Redesigning a nanobody against a multi-ubiquitin domain-containing protein

The starting design is a nanobody that sits against the strands and adjoining loops of a multi-ubiquitin domain-containing protein from Actinomycetes.

Target sequence: MAASTEPSRAEQHRKIRITIDGQPFTIEDRPFRATELLALAGLPAAGYDLTRVGKHGHVETFRDEQRVNVKNGDVFVSVNQQGTVA

Starting nanobody: EVQLVESGGGLVQPGRSLTLSCAASGSLSDDYFMGWYRQAPGKQRELVAAIIDDQLIYADSVKGRFTISRDNAKNSIYLQMNSLRPEDTALYYCARLDFGPPPRLYWGQGTQVTVSS

Predicted structure:
């Protein structure tokens, strides 16, 4: 008799809700690249920073390939940063 | 359950100033993001300025010209817009995000700012 593996309960609770530029998204509870999160909001990576904002004035900025460890209730804003040079 | 009422938009000449106001009412939480977005015709909505606790965020295009401020007693935020340019023409929205589970986003109706000769 094979023992039952119970990782599926944790996986069933692995969906989280975040906000990007005031739009809600339900996503998997896994790391994302900043470009993936910007794309959810319909934005290109060029010329945009992804900024996580939180309680007590917490501000973290991510761009391009940087990994973002998202958590339930995370709030992001995109900031158009002029001056990207090719 | 939260209402946001914007005011202060209008038609102004380039180089002039405007102050936008946004008052929040209803079931207000203590943990929130509040700020201003704008949307010009044919463009995506973009963040202009925001306040979280004591941190301020500005889009690069408005730094040095726009100032966001808050009056906690009135549950209000303000956007002082100086040295206005035609490219600042847009519908300006007040936004409030309550961080509770789940996060709740509220928008005002928008106030038009038109910068034109």
């Amino acid at each position: 008799m094979a023992a039952s593996t119970e990782p599926s309960r944790a996986e069933q609770h692995r969906k989280i809700r975040i906000t990007i530029d005031g739009q809600p998204f339900t996503i998997e509870d896994r790391p994302f690249r900043a470009t993936e999160l910007l794309a959810l909001a319909g934005l290109p990576a060029a010329g945009y920073d992804l900024t996580r904002v939180g309680k007590h004035g917490h501000v973290e900025t991510f761009r391009d390939e940087q990994r973002v460890n998202v958590k339930n209730g995370d709030v992001f804003v995109s900031v158009n940063q002029q001056g990207t040079v090719a | 359950e939260v209402q946001l009422v914007e005011s202060g938009g209008g038609l102004v000449q380039p180089g002039r100033s405007l102050t936008l106001s946004c008052a929040a009412s209803g079931s207000l939480s203590d943990d929130y993001f509040m700020g201003w977005y704008r949307q010009a015709p044919g463009k995506q909505r973009e963040l202009v300025a925001a306040i979280i606790d004591d941190q301020l965020i500005y889009a690069d295009s408005v730094k040095g010209r726009f100032t966001i401020s808050r009056d906690n007693a009135k549950n209000s935020i303000y956007l002082q817009m100086n040295s206005l340019r035609p490219e600042d023409t847009a519908l300006y929205y007040c936004a409030r995000l309550d961080f509770g589970p789940p996060p709740r986003l509220y928008w005002g109706q928008g106030t038009q700012v038109t910068v034109s000769s």

Numbering is sequential along each chain rather than following an antibody scheme. The binder's Phe33, Ile52, Leu97 and Phe99 cover a hydrophobic patch formed by target Val53, Val75 and Val77. Around it, binder Asp31 forms a salt bridge with target Lys55, while framework residues Gln44 and Asp60 reach target Gly42 and Gln81. All structures and binding outcomes here are computer predictions, not measurements. Each mutant is made from, and compared with, the best design so far, called the parent.

1. Problem: How does a mutant combining Asp53Arg and Ile57Val in CDR2 with Leu97Phe and Leu105Gln in CDR3 fare? Solution: It ranks worse. In the parent, Asp53, Leu97 and Leu105 rest against target His56, Val75 and Gly22, respectively. The mutant cannot be placed reliably, and no single mutation can be blamed.

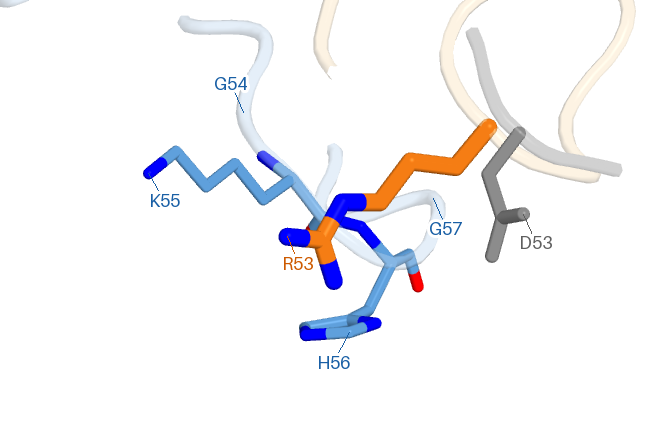
Asp53Arg is overlaid on the parent's pose, with the old side chain gray, the new one orange and target Gly54, Lys55, His56 and Gly57 blue. In every panel, a dashed line is a polar contact in that particular model; the text counts only contacts that most of the models share.

2. Problem: What does Phe33Glu in CDR1 do? Solution: It is predicted to be harmful. Phe33 lies against target Val53 and Val77. The mutant's position is uncertain, but a charged carboxylate probably suits these nonpolar valines poorly.

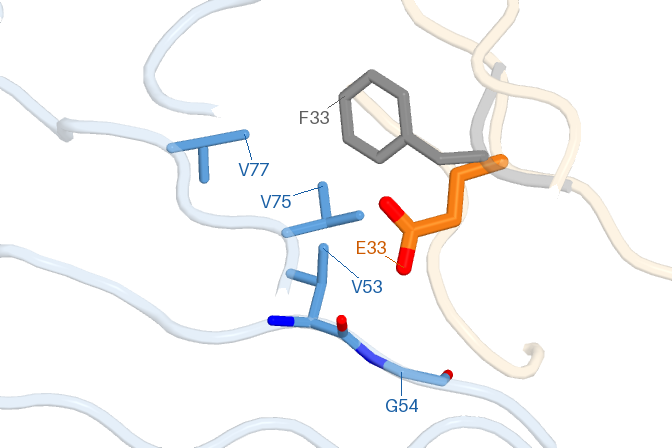
Phe33Glu is overlaid on the parent's pose beside target Val53, Val75 and Val77.

3. Problem: What follows from Phe99Val in CDR3? Solution: The mutant scores below the parent. Phe99 spans target Val53, Gly54 and Val75. Valine is also hydrophobic but may lack the reach, though there is no dependable pose to confirm this.

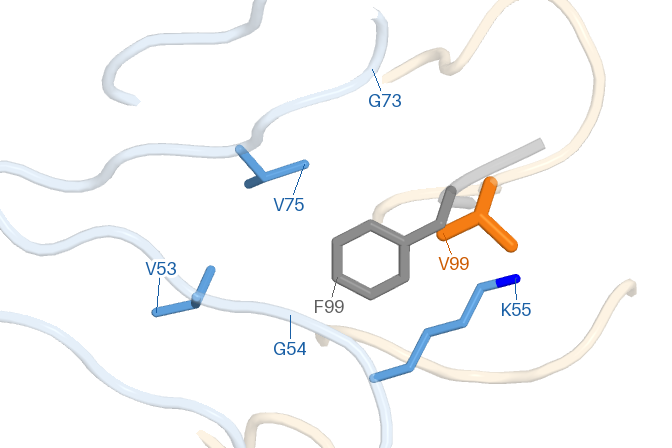
Phe99Val is overlaid on the parent's pose near target Val53, Gly54 and Val75.

4. Problem: What happens when Gln55Asn in CDR2 joins Phe99Gly, Pro102Trp and Leu105Trp in CDR3? Solution: The modelled interface improves greatly, and this mutant becomes the parent. Where Leu105 met only target Gly22, Trp105 covers target Thr19, Gly22, Val75 and Val77 and hydrogen-bonds to Thr19. Asn55 hydrogen-bonds to the backbone of target Gly57, while Gly99 and Trp102 make no lasting contact. Trp105 looks important, but this mutant alone cannot assign the credit.

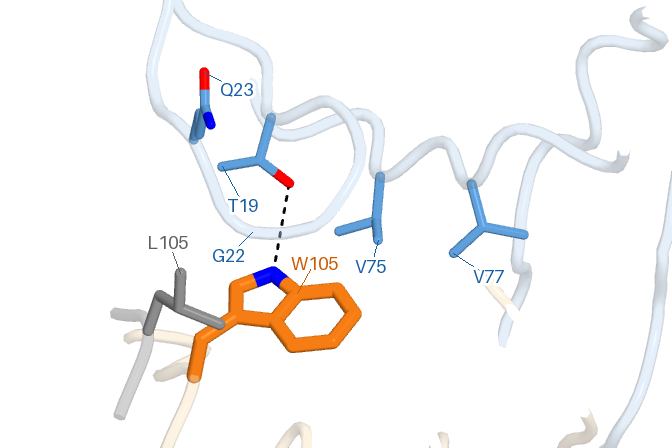
Leu105Trp is shown with target Thr19, Gly22, Val75 and Val77.

5. Problem: How do Ile52Thr, Asp53Thr, Asn55His and Ala59Trp, all in CDR2, fare together? Solution: The mutant ranks far worse. Position 52 trades target Val53 and Val59 for a hydrogen bond to Gly57. Trp59 reaches target Val79 and Asn80, but binder Asp60 loses its backbone hydrogen bond to Asn80. Lost hydrophobic cover and disturbed backbone pairing may both contribute.

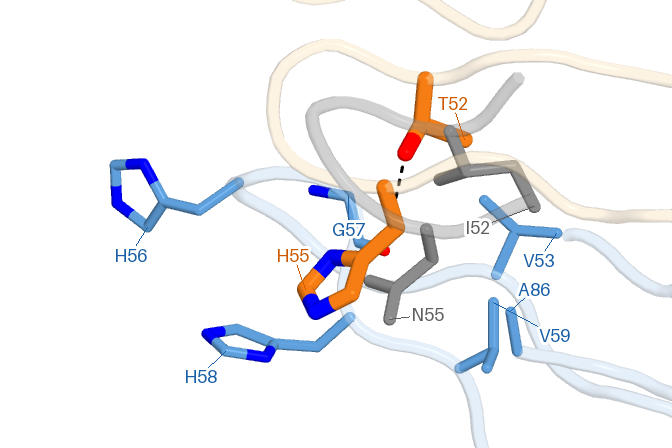
Ile52Thr and Asn55His appear beside target Val53, Gly57 and Val59.

6. Problem: What is the effect of Gly99Phe, which restores the original CDR3 residue? Solution: It is predicted to be helpful and is carried forward. The ring lies against target Val53, Gly54 and Lys55, apparently filling space that glycine leaves empty. Binder Gly100 and Asp31 also gain hydrogen bonds, to target Lys55 and the His56 backbone respectively.

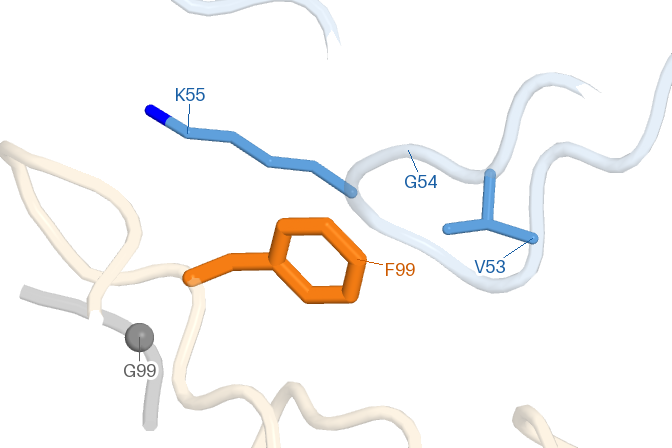
Gly99Phe is drawn with target Val53, Gly54 and Lys55.

7. Problem: Where does a mutant with Phe33Asn, Asp53Tyr, Asn55Ala and Phe99Asp, spanning all three CDRs, rank? Solution: It scores far below the parent. Asn33 loses hold of target Val53 and Val77, Asp99 exchanges the ring's packing for a salt bridge to target Lys55, and Tyr53 meets target Lys55 and His56. These new contacts probably cannot repay stripping two aromatic rings from the valine patch.

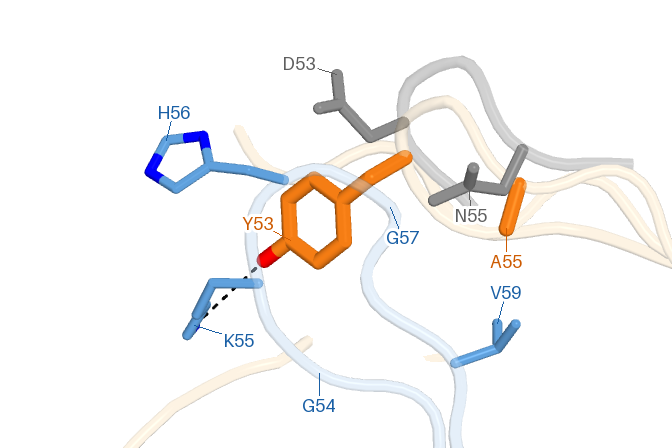
Asp53Tyr and Asn55Ala appear near target Lys55, His56 and Gly57, with the parent overlaid on the mutant's pose.

8. Problem: What comes of Pro101Leu in CDR3? Solution: The ranking hardly moves, so the parent stays. Neither residue touches the target consistently, and a new hydrogen bond from binder Lys63 to target Gln81 brings no evident benefit.

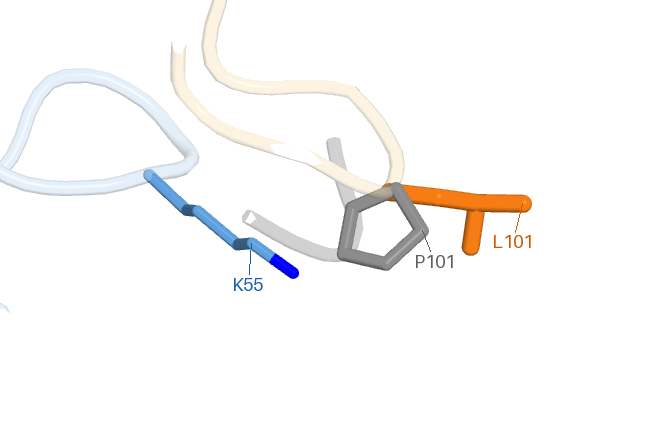
Pro101Leu is shown with target Lys55.

9. Problem: How about Pro101Asp at the same position? Solution: This mutant ranks better and becomes the parent. Asp101 makes no persistent contact either, but neighbouring Trp102 now settles against target Arg17, Asn72 and Gly73. The effect may be indirect, through loop shape or charge. Merely removing proline seems insufficient, since leucine does that too.

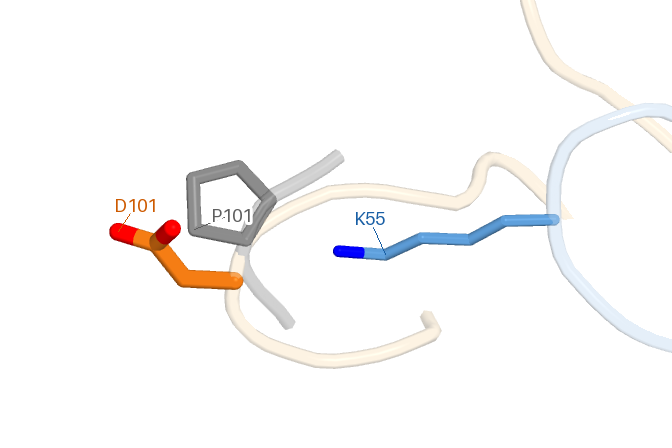
Pro101Asp is shown with target Lys55.

10. Problem: What does Asn55Met in CDR2 change? Solution: It is predicted to be harmless but is not kept. Methionine retains the contact with target Val59 and gives up the hydrogen bond to Gly57, suggesting that this bond is dispensable.

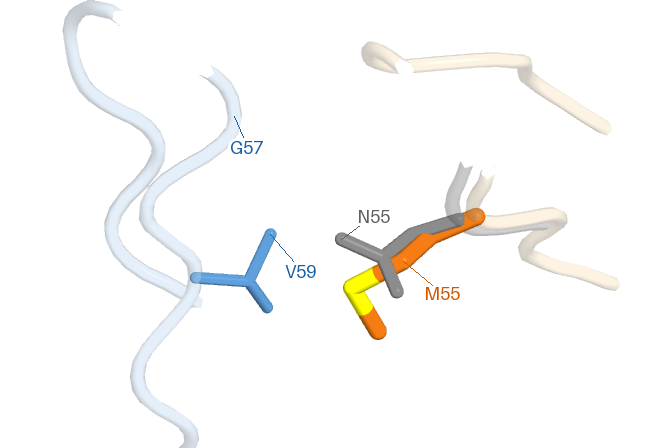
Asn55Met appears beside target Gly57 and Val59.

11. Problem: What results from combining Leu97Tyr, Phe99Trp, Gly100Ser and Pro103Asn in CDR3? Solution: The mutant scores about level with the parent, which stays. Tyr97 still meets target Val75, and Trp99 adds that valine to phenylalanine's contacts, while binder positions 100, 102 and 103 lose theirs. The larger rings may offset those losses.

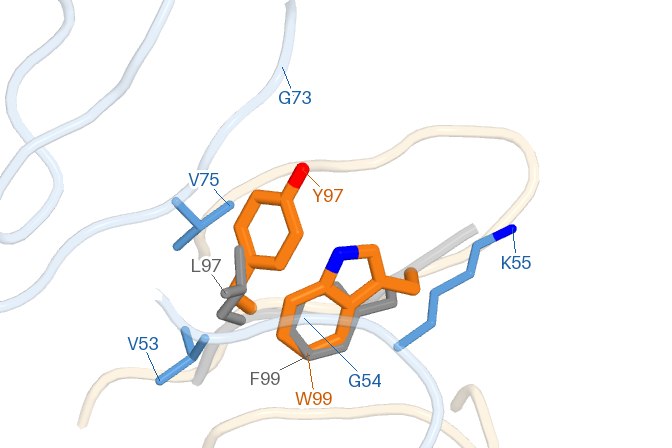
Phe99Trp and Leu97Tyr are drawn with target Val53, Gly54, Lys55 and Val75.

12. Problem: How does Trp105Thr in CDR3 fare? Solution: The modelled interface deteriorates. Threonine keeps only target Gly22, losing Thr19, Val75 and Val77. Although it can form hydrogen bonds, it seems too short to span this surface.

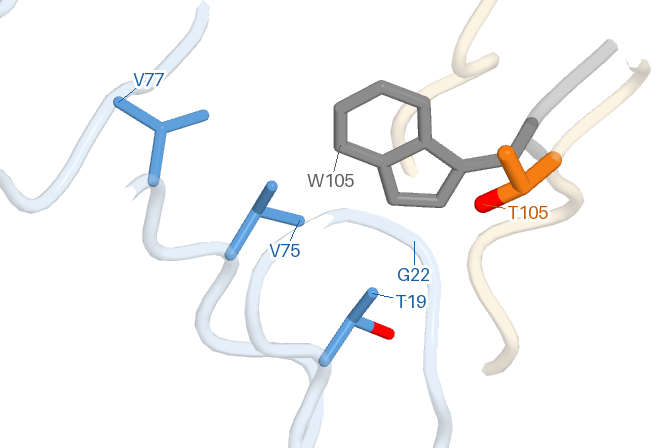
Trp105Thr is shown with target Thr19, Gly22, Val75 and Val77.

13. Problem: What if the mutation is Trp105Tyr instead? Solution: The mutant ranks far worse. Tyrosine reaches target Gly22 and Val75 but misses Val77 and the hydrogen bond to Thr19. An aromatic ring alone appears insufficient, so the shape of tryptophan's indole and the placement of its NH probably matter.

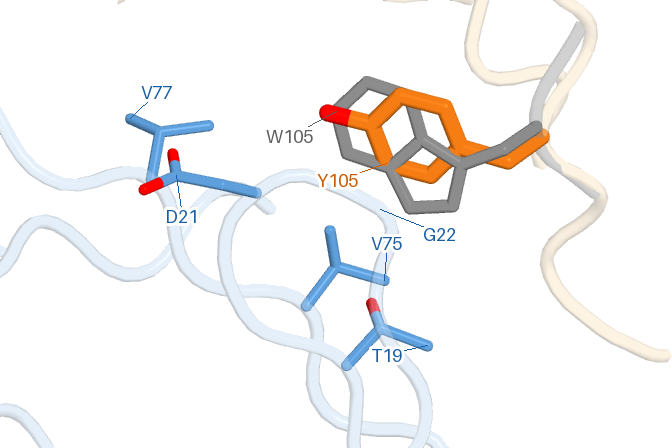
Trp105Tyr appears with target Thr19, Asp21, Gly22, Val75 and Val77.

14. Problem: What is the effect of Asp53Glu in CDR2? Solution: The ranking is essentially unchanged, and the parent stays. The longer side chain keeps the charge and touches target His56 as well as Gly57, an addition that seems to count for little.

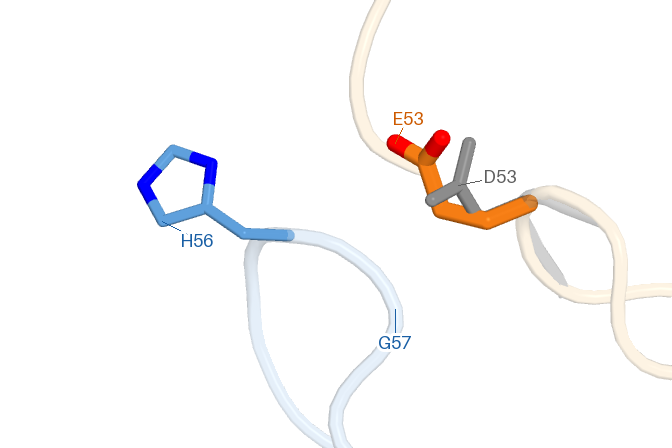
Asp53Glu is drawn beside target His56 and Gly57.

15. Problem: What happens with Trp105Leu, a return to the starting CDR3 residue? Solution: It scores far below the parent. Leucine holds only target Gly22. This reversal isolates position 105 and supports tryptophan as a major source of mutant 4's gain. The contacts do not explain why threonine costs less than leucine or tyrosine.

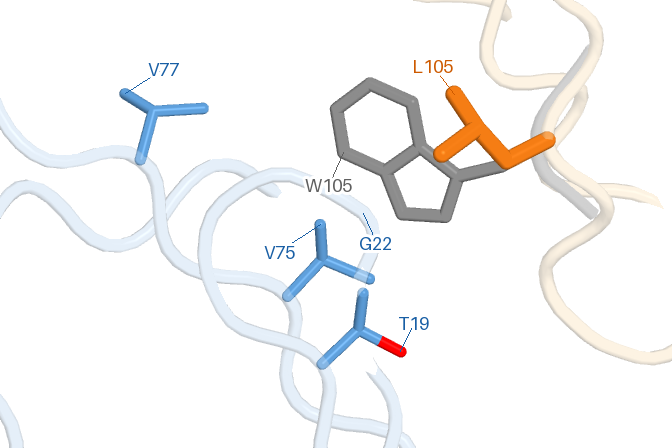
Trp105Leu is shown with target Thr19, Gly22, Val75 and Val77.

16. Problem: Where does Ala59Thr in CDR2 rank? Solution: It roughly ties with the parent and is not adopted. Alanine only grazes target Val79 and Asn80, whereas threonine hydrogen-bonds to the Asn80 backbone. That bond may do little more than replace one with water.

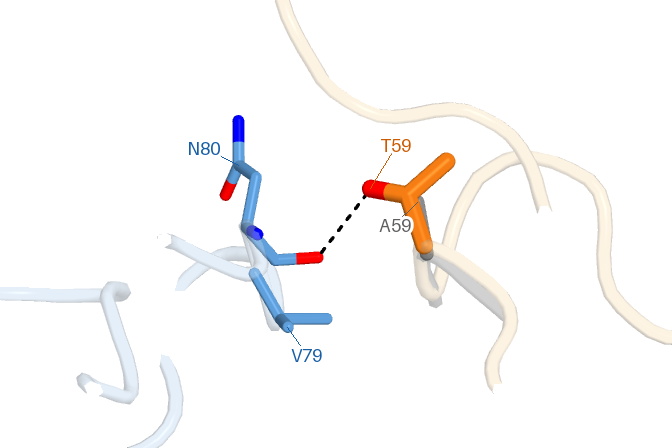
Ala59Thr appears beside target Val79 and Asn80.

17. Problem: What does Trp102Lys in CDR3 do? Solution: It is predicted to be harmful. Lysine keeps none of tryptophan's contacts with target Arg17, Asn72 and Gly73, and binder Asn55 also disengages. Mutant 11 loses the same tryptophan contacts at no net cost, so repulsion between lysine and target Arg17 may contribute here.

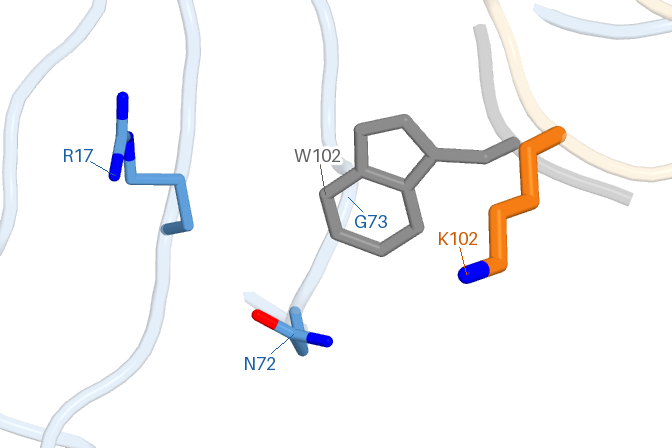
Trp102Lys is drawn with target Arg17, Asn72 and Gly73.

18. Problem: How does Asn55Tyr in CDR2 compare? Solution: It ranks about the same, leaving the parent in place. Like methionine, tyrosine rests on target Val59 without the hydrogen bond to Gly57, so this position appears to accept quite different side chains.

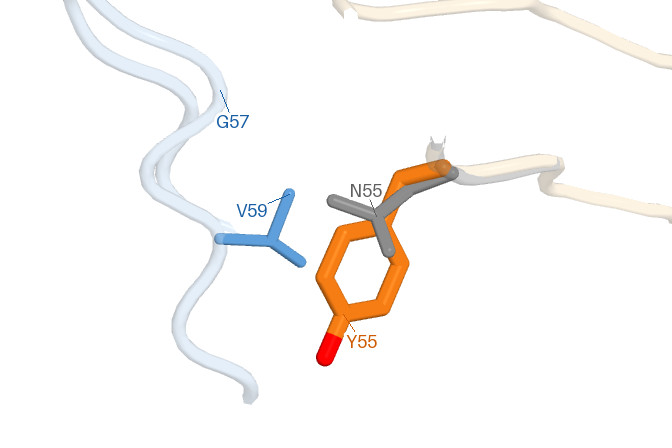
Asn55Tyr is shown beside target Gly57 and Val59.

The best design overall is mutant 9, which ranks far better than the start and has a confidently predicted interface. It carries Gln55Asn, Pro101Asp, Pro102Trp and Leu105Trp, with Phe99 restored.

Final nanobody: EVQLVESGGGLVQPGRSLTLSCAASGSLSDDYFMGWYRQAPGKQRELVAAIIDDNLIYADSVKGRFTISRDNAKNSIYLQMNSLRPEDTALYYCARLDFGDWPRWYWGQGTQVTVSS

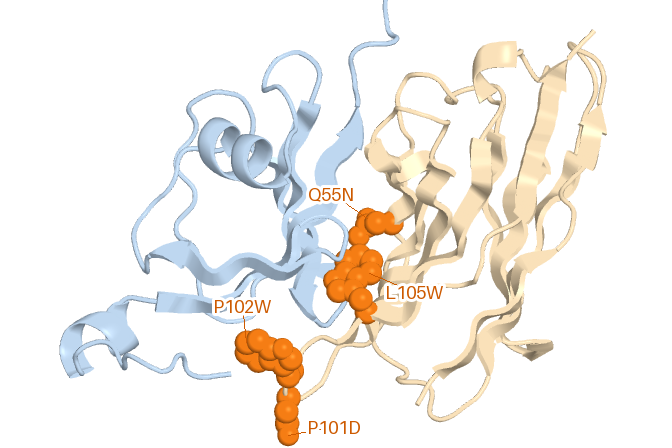
The whole final complex shows the target in pale blue and the binder in pale orange, with side chains that differ from the start as orange spheres.

The predictions favor a binder that covers target Val53, Val75 and Val77 with large hydrophobic side chains. The clearest preference is for tryptophan at binder position 105, where it both lies across the patch and hydrogen-bonds to target Thr19. Phenylalanine at 33 and an aromatic ring at 99 extend that cover, supported by Ile52 and Leu97, neither of which is tested alone. Elsewhere in CDR3, aspartate is favored at 101, perhaps because it helps Trp102 lie against target Arg17, Asn72 and Gly73.

Binder positions 53, 55 and 59 tolerate the single mutations tried, and gaining or losing a hydrogen bond at this rim matters little. The changes to avoid are replacing Trp105, shrinking Phe99, putting charged or small polar groups in place of the rings over the valines, placing lysine at 102, and remodelling CDR2 at the expense of Ile52's hydrophobic contacts and Asp60's backbone pairing with target Asn80.